# Mutating a helical minibinder against a Paenibacillus sigma factor

The site on this sigma factor, from an unclassified Paenibacillus, mixes aromatic and aliphatic side chains with acidic and basic ones on a largely helical surface. A binder has to cover nonpolar groups without stranding the neighbouring charges away from water or a partner. The binder here is a 64-residue minibinder, and the target sequence may be just one domain of its protein.

Target sequence: MNEMDIKPWLIRMSQGDEEAFRAVYDLTRDQAYGLIYYLAPNKQEVPDIMSEVYIELIKSLDNYEQGQKFSSWFNGLIIRQVRNWKRKSWLAKESYAGKGEGSIFRTASFGVGRSSIPPE

Starting binder: MRRRSASRRERLIERLMRKKSPLIRRIFRIFMRFVAREGSGVASSEEDSDFRRFFRRLLRRLLE

The predicted pose of the binder on its target:
């Protein structure tokens, strides 16, 4: 990952530059695809999760501080989006039958994610 | 030639995007420039096809 090469593009992307968005995608897509493919249980959903990742990247770009390593920040964003994806699928079934298996949950509060994890 | 549904769709999208965050509106502007550039006869490479397929899917998710 070329940390020095991507940061000027990130600044331009936040300003609405279309070439910057394309450049960021080109520089990051292999990292994102590989990590999503590894984490996702359903490989057919990888393209949708890719979209969610880049939507969240653009939403969160105002919160990214240029002093942080982008590769590490972006990996955390990817991991969170995969977790959110799995959780949305699980919650869609909760209203029908309530909780099923896997009642052993661990709460890990980062204070960042959108997913409210039940204490269980 | 009837393009009423496409014009209505564009108007609806613009209205929905007004209620979105400034960053999401910026994404839509980027997409519209990319689409216009394709309409000018840009060659279809493998990278361009991959990016186009990705971006169409991304926009679809933004619009629900």
């Amino acid at each position: 990952m070329n940390e020095m090469d991507i940061k000027p593009w990130l600044i331009r992307m936040s300003q609405g530059d279309e070439e910057a968005f394309r450049a960021v995608y080109d520089l990051t897509r292999d990292q994102a695809y590989g990590l999503i493919y590894y984490l996702a249980p359903n490989k057919q959903e990888v393209p949708d999760i890719m979209s969610e990742v880049y939507i969240e990247l653009i939403k969160s770009l105002d919160n990214y501080e240029q002093g942080q390593k982008f590769s590490s920040w972006f990996n955390g964003l990817i991991i969170r989006q995969v977790r959110n994806w799995k959780r949305k699928s699980w919650l869609a079934k909760e209203s029908y039958a309530g909780k099923g298996e896997g009642s052993i949950f661990r709460t890990a509060s980062f204070g960042v994610g959108r997913s409210s994890i039940p204490p269980e | 030639m009837r393009r009423r549904s496409a014009s209505r769709r564009e108007r609806l999208i613009e209205r929905l995007m007004r209620k979105k965050s400034p960053l999401i509106r910026r994404i839509f502007r980027i997409f519209m420039r990319f689409v216009a550039r394709e309409g000018s006869g840009v060659a279809s490479s493998e990278e361009d096809s991959d990016f186009r397929r990705f971006f169409r899917r991304l926009l679809r998710r933004l619009l629900e």

All structures and all changes in binding are computed predictions, and none has been checked by measurement.

At the start, the binder's third helix lays Phe51, Phe54, Phe55 and Leu58 across target Phe21, Tyr25, Tyr54 and Ile55, with salt bridges on either side. Its second helix reaches target Gly16, Glu18, Ile58 and Lys59. Each variant is built on and compared with the template, the best design so far.

## Variant 1: Ile30Lys/Phe51Met/Phe54Trp/Arg57Tyr

Ile30Lys/Phe51Met/Phe54Trp/Arg57Tyr is predicted to destabilize the complex severely and is dropped. In the template, binder Ile30, Phe51 and Phe54 all touch target Phe21, while binder Arg57 pairs with target Asp48. The variant has no reliable bound structure. A buried charge, crowding or a missing salt bridge could each be responsible.

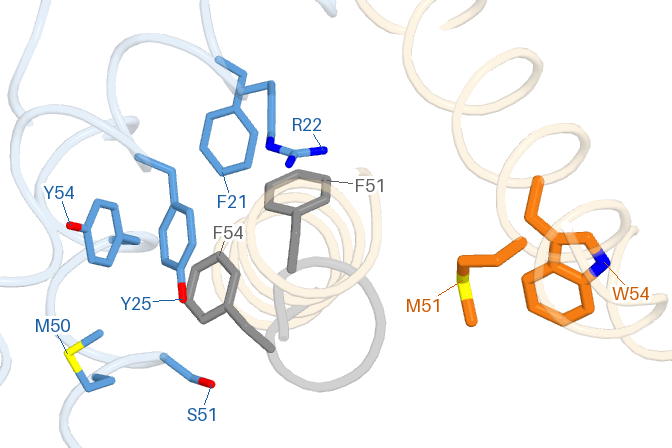
Phe54Trp and Phe51Met near target Phe21, Tyr25 and Tyr54, with old side chains gray, new ones orange and target residues blue. In every panel, a dashed line is a polar contact in that particular model; some don't hold up in repeat predictions, and the text doesn't count them.

## Variant 2: Phe54Val

With Phe54Val alone, the design is far less likely to bind, by the model, so the template stands. The original ring on the third helix rests against target Phe21, Tyr25 and Tyr54. The variant cannot be placed with confidence. Valine may be too short to fill this space, and its beta branching suits a helix poorly.

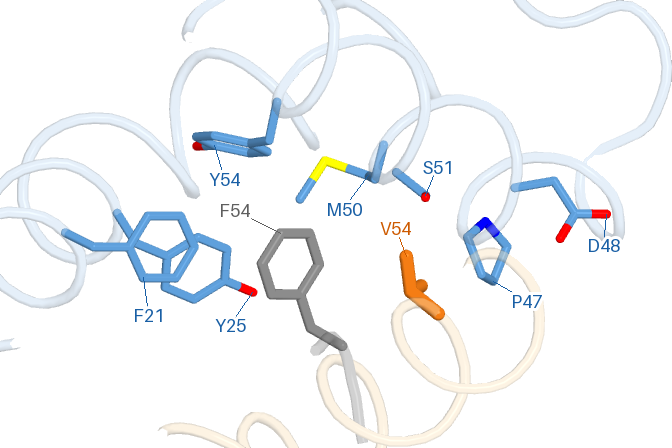
Phe54Val near target Phe21, Tyr25 and Tyr54.

## Variant 3: Ile27Val/Arg33Gly/Phe54Leu

Ile27Val/Arg33Gly/Phe54Leu is predicted to be very harmful and is not kept. Besides replacing the ring at binder position 54, it trims the second helix, where Ile27 meets target Ile58 and Arg33 grazes target Glu18. No dependable complex emerges, and the loss cannot be assigned to one mutation.

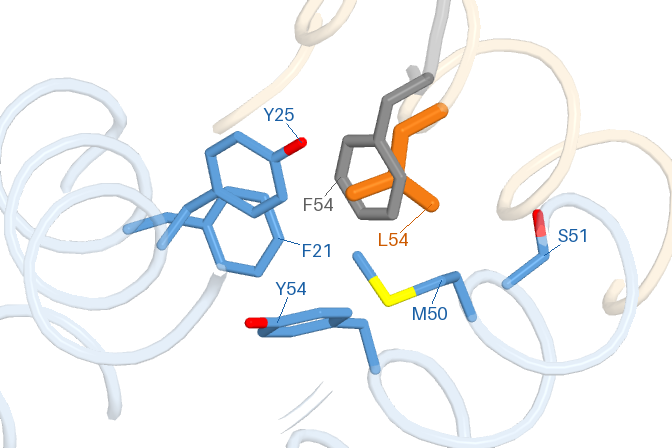
Phe54Leu among target Phe21, Tyr25, Met50 and Tyr54.

## Variant 4: Leu23Gln/Arg33Tyr/Phe51Leu

Leu23Gln/Arg33Tyr/Phe51Leu is less likely to bind, by the model, and is set aside. In the template, binder Leu23 covers target Ile58 and Lys59, and binder Phe51 lies against target Phe21, Arg22 and Tyr25. Reduced nonpolar coverage is a plausible cause, but the new contacts are uncertain, including those of the tyrosine at the rim.

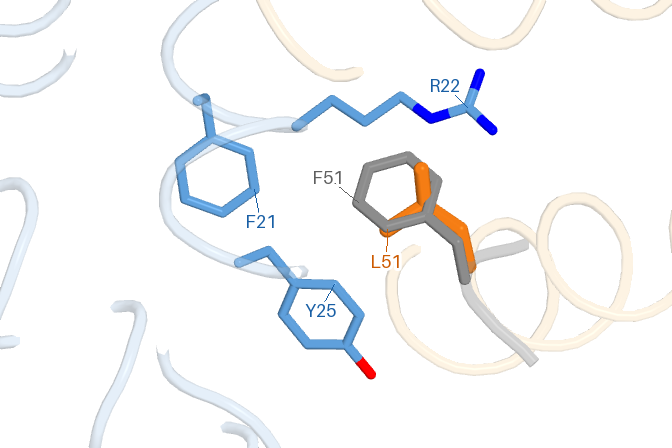
Phe51Leu beside target Phe21, Arg22 and Tyr25.

## Variant 5: Arg33Gly/Phe51Tyr/Phe54Leu/Leu58Met

Arg33Gly/Phe51Tyr/Phe54Leu/Leu58Met is predicted to stabilize the complex and becomes the template. Binder Tyr51 keeps the old ring's packing and adds a hydrogen bond to target Glu18. Binder Leu54 gives up target Phe21 for Met50 and Ser51, while the longer, flexible binder Met58 now reaches that ring. Binder Gly33 stays marginal.

Elsewhere, binder Arg26 leaves target Gly16 to engage the Ile58 backbone and Asp62. Binder Leu23 loses target Ile58, and binder Asp50 loses its hydrogen bond to target Tyr25. Arg33Gly and Phe54Leu also occur in variant 3, so the accompanying mutations matter. Perhaps methionine covers what leucine leaves open, though no mutation is isolated.

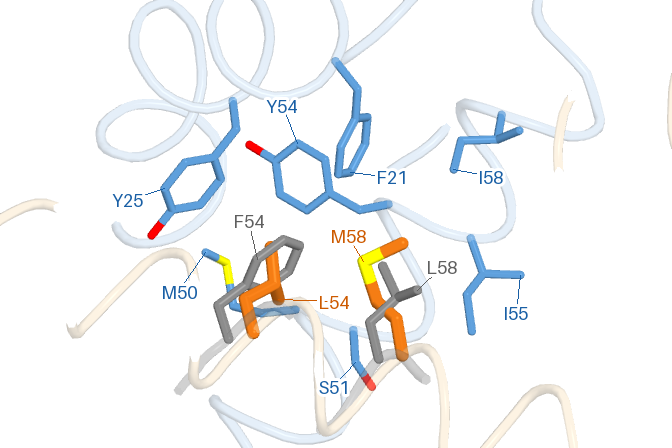
Phe54Leu and Leu58Met with target Phe21, Tyr25, Tyr54 and Ile55.

## Variant 6: Leu54Gln

Leu54Gln is predicted to be strongly harmful, and leucine stays. It sits among target Tyr25, Met50, Ser51 and Tyr54, whereas the variant finds no convincing placement. Glutamine is similar in size, so the likely problem is the cost of removing water from its amide in a largely nonpolar spot.

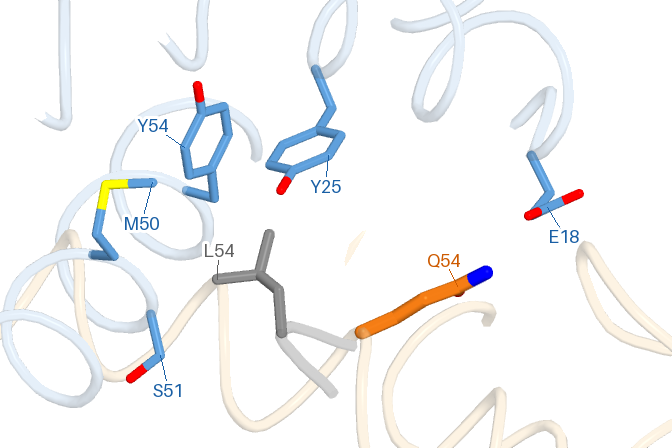
Leu54Gln near target Tyr25, Met50, Ser51 and Tyr54.

## Variant 7: Ala6Phe

Ala6Phe is predicted to be harmless, with no real gain, and is not carried forward. Neither side chain at this first-helix position holds a contact with the target. A salt bridge appears between binder Asp50 and target Arg29 without shifting the outcome.

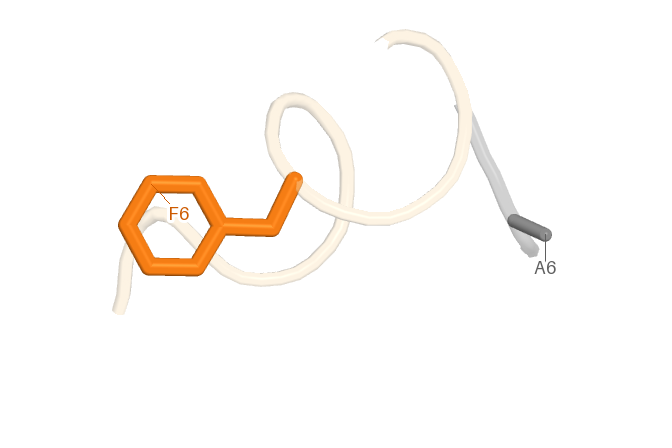
Ala6Phe, with no target residue near enough to draw.

## Variant 8: Glu47Tyr/Arg57His/Met58Tyr

By the model, Glu47Tyr/Arg57His/Met58Tyr is much less likely to bind, and it is discarded. Binder Glu47 is peripheral, but Arg57 pairs with target Asp48, and binder Met58 fits among target Phe21, Ser51, Tyr54 and Ile55. The bound arrangement is unresolved. Mostly neutral histidine probably forfeits the ion pair, and a rigid tyrosine may not fit where methionine does.

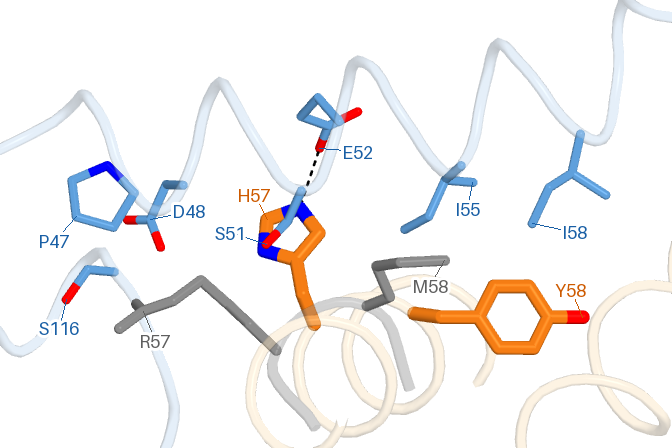
Arg57His and Met58Tyr near target Asp48, Ser51 and Ile55.

## Variant 9: Glu47Gly/Tyr51Phe/Leu54Ala

Glu47Gly/Tyr51Phe/Leu54Ala is predicted to destabilize the complex greatly, leaving the template unchanged. Phenylalanine lacks the hydroxyl that can bond to target Glu18, alanine offers little to target Tyr25 and Tyr54, and glycine may loosen the binder's third helix. These remain untested explanations, with no trustworthy complex to inspect.

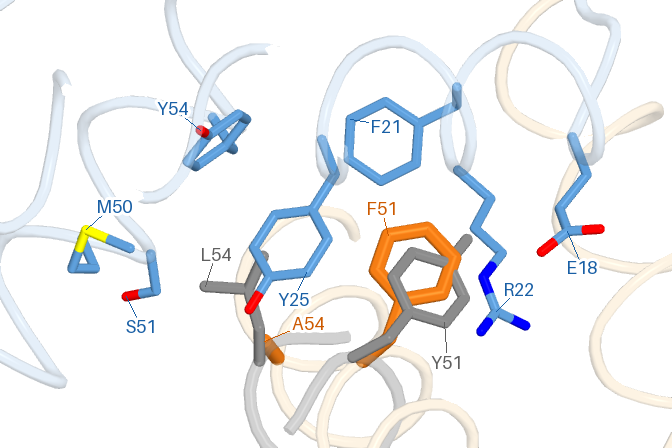
Tyr51Phe and Leu54Ala near target Glu18, Phe21, Tyr25 and Tyr54.

## Variant 10: Met58Arg

Met58Arg is predicted to be highly harmful and is rejected. Methionine lies against target Phe21, Tyr54 and Ile55, and the arginine variant has no well-defined binding mode. Both side chains are long and flexible, which suggests that this hydrophobic patch resists the charged, bulkier tip.

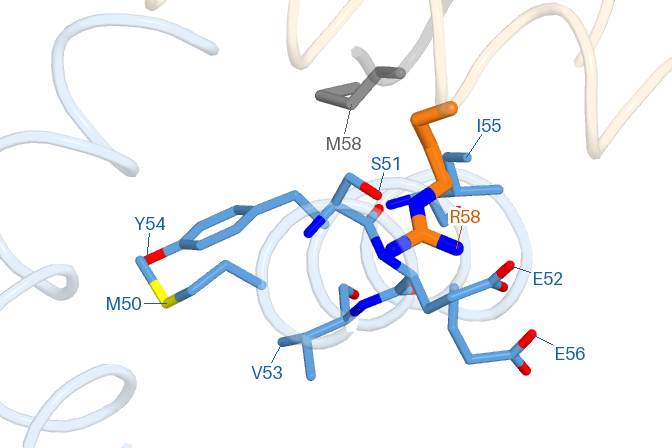
Met58Arg beside target Ser51, Tyr54 and Ile55.

## Variant 11: Ala43Met

With Ala43Met, the design is more likely to bind, by the model, and becomes the template. This binder loop position goes from no lasting contact to brushing target Glu18. Salt bridges form from binder Asp50 to target Arg29 and from binder Arg60 to target Asp48. The former also appears in variant 7 without benefit, so the contacts give no clear explanation.

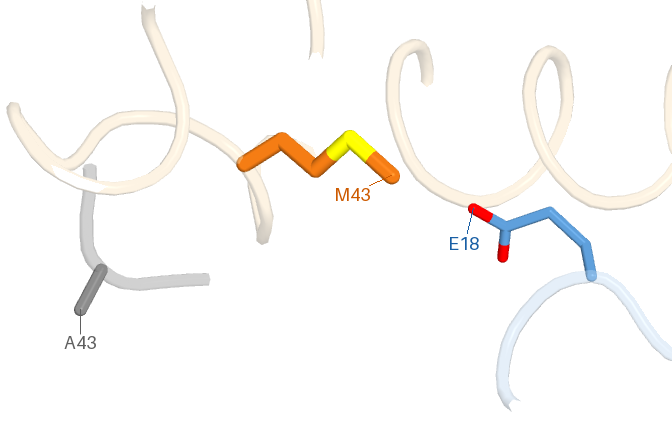
Ala43Met near target Glu18.

## Variant 12: Arg37Lys

Arg37Lys is predicted to be neutral, so the template keeps arginine. Either residue on the second helix forms a salt bridge with target Glu18. Lysine avoids a close approach to the positive target Arg22, but binder Phe34 loses target Glu18 and binder Arg60 loses target Asp48. These effects may be small or may cancel.

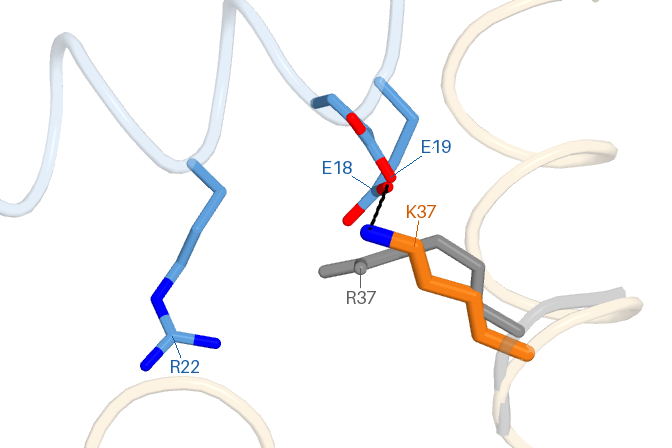
Arg37Lys with target Glu18, Glu19 and Arg22.

## Variant 13: Leu12Phe/Ile27Val/Phe34Ala

Leu12Phe/Ile27Val/Phe34Ala is predicted to destabilize the complex sharply and is dropped. Binder position 12 stays off the interface, position 27 shifts from target Lys59 to Ile58, and binder Ala34 still touches target Glu18. Binder Phe55 loses target Phe21. Such modest changes hardly explain so large a loss, and disturbed packing within the binder may contribute.

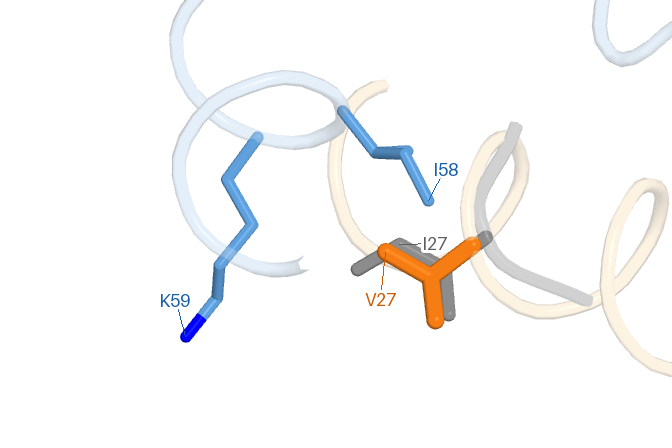
Ile27Val beside target Ile58 and Lys59.

## Variant 14: Leu23Gly/Val35Leu/Asp50Glu

Leu23Gly/Val35Leu/Asp50Glu is predicted to be helpful, and all three mutations enter the template. Binder Gly23 only skims target Ile58 and Lys59, where leucine leaned on the lysine. Binder position 35 remains out of contact, and Glu50 preserves the salt bridge to target Arg29. The contacts do not explain the gain, although leucine and glutamate generally favor helices more than valine and aspartate.

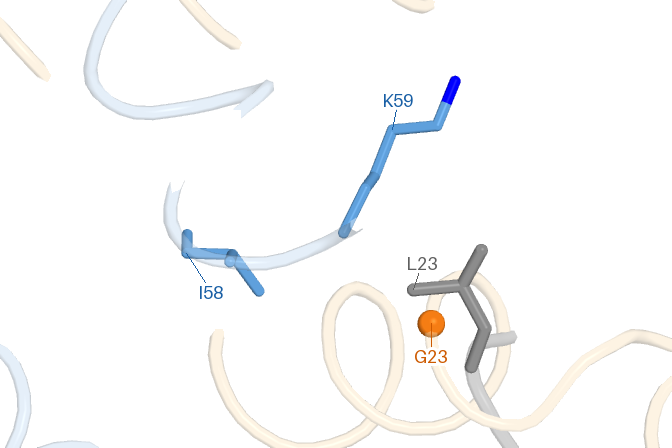
Leu23Gly beside target Ile58 and Lys59.

## Variant 15: Glu10Val/Lys19Ser/Ile24Asp/Arg37Lys

Glu10Val/Lys19Ser/Ile24Asp/Arg37Lys is predicted to stabilize the complex and takes over as the template. Binder Asp24 turns a glancing contact with target Lys59 into a salt bridge, and binder Lys37 pairs with target Glu18 while avoiding target Arg22. Binder positions 10 and 19 make no lasting contact. Binder Phe34 and Arg61 lose target Glu18 and Asp48, respectively. Since Arg37Lys alone is neutral on an earlier template, the new ion pair is a plausible contributor, though it is not isolated.

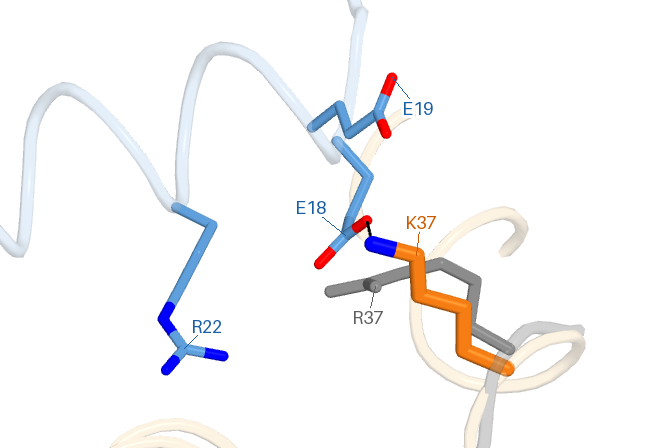
Arg37Lys near target Glu18, Glu19 and Arg22.

## Variant 16: Pro22Gly/Gly23Arg/Arg52Ser/Phe55Ile

Pro22Gly/Gly23Arg/Arg52Ser/Phe55Ile is far less likely to bind, by the model, and is not adopted. Binder Arg23 hydrogen-bonds to the backbone of target Lys59, but that lysine's salt bridge with binder Asp24 disappears. Binder position 22 loses its faint contact with target Asp62, binder position 52 remains unengaged, and binder Ile55 still meets target Phe21. The added charge may disrupt the ion pair, and glycine may loosen the second helix.

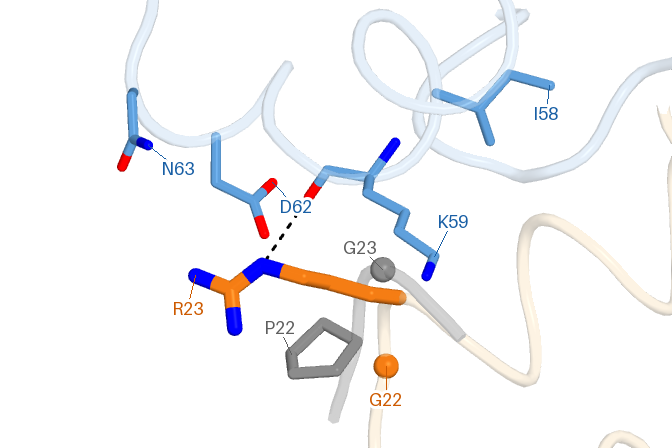
Gly23Arg and Pro22Gly near target Ile58, Lys59 and Asp62.

## Variant 17: Arg26Phe/Arg29Tyr/Lys37Phe/Asp48Gln

Arg26Phe/Arg29Tyr/Lys37Phe/Asp48Gln is predicted to be very harmful, and the template is retained. Binder Arg26, Lys37 and Asp48 pair with target Asp62, Glu18 and Arg22, respectively, and the two replaced arginines also bond to the target backbone. The variant cannot be positioned reliably, probably because neutral replacements cannot sustain this polar network.

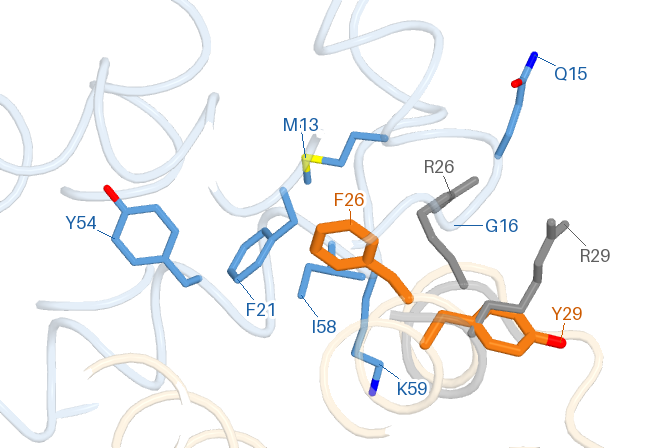
Arg26Phe and Arg29Tyr near target Gln15, Gly16 and Ile58.

## The resulting design

The best design is variant 15, which also carries the mutations of variants 5, 11 and 14. By the model, it is far more likely to bind than the start, and its interface is predicted with confidence.

Final binder: MRRRSASRRVRLIERLMRSKSPGDRRIFRIFMGFLAKEGSGVMSSEEDSEYRRLFRRMLRRLLE

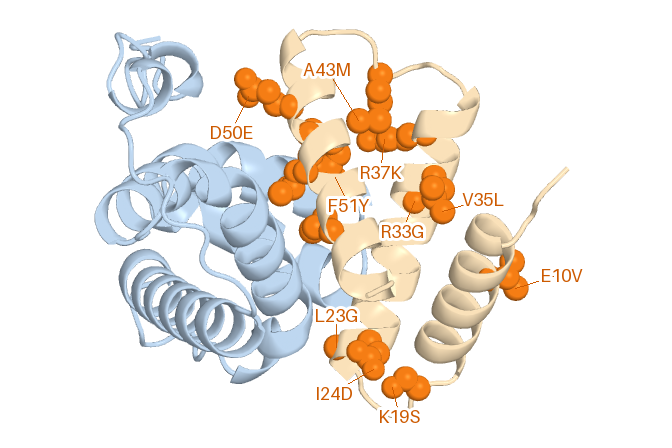
The final complex, with the target pale blue, the binder pale orange and side chains that differ from the start as orange spheres.

## What this target wants from a binder

The predictions favor a fitted hydrophobic core over target Phe21, Tyr25, Tyr54 and Ile55. On the binder, that means an aromatic ring with a hydrogen-bond donor at 51, leucine at 54 combined with flexible methionine at 58, and nonpolar support from Ile27, Ile30, Phe55 and Leu62.

Around that core, they favor complementary charges. Binder Asp24, Asp48 and Glu50 face target Lys59, Arg22 and Arg29, while binder Arg26, Lys37, Arg57 and Arg61 face target Asp62, Glu18, Asp48 and Glu52. Binder Arg26 and Arg29 also hold the target backbone.

The clearest predicted liabilities, each shown by a single mutation, are valine or glutamine at binder position 54 and arginine at 58. Combined mutations also argue against trading the rim's charges for aromatic rings, or trimming binder Ile27 and Phe34.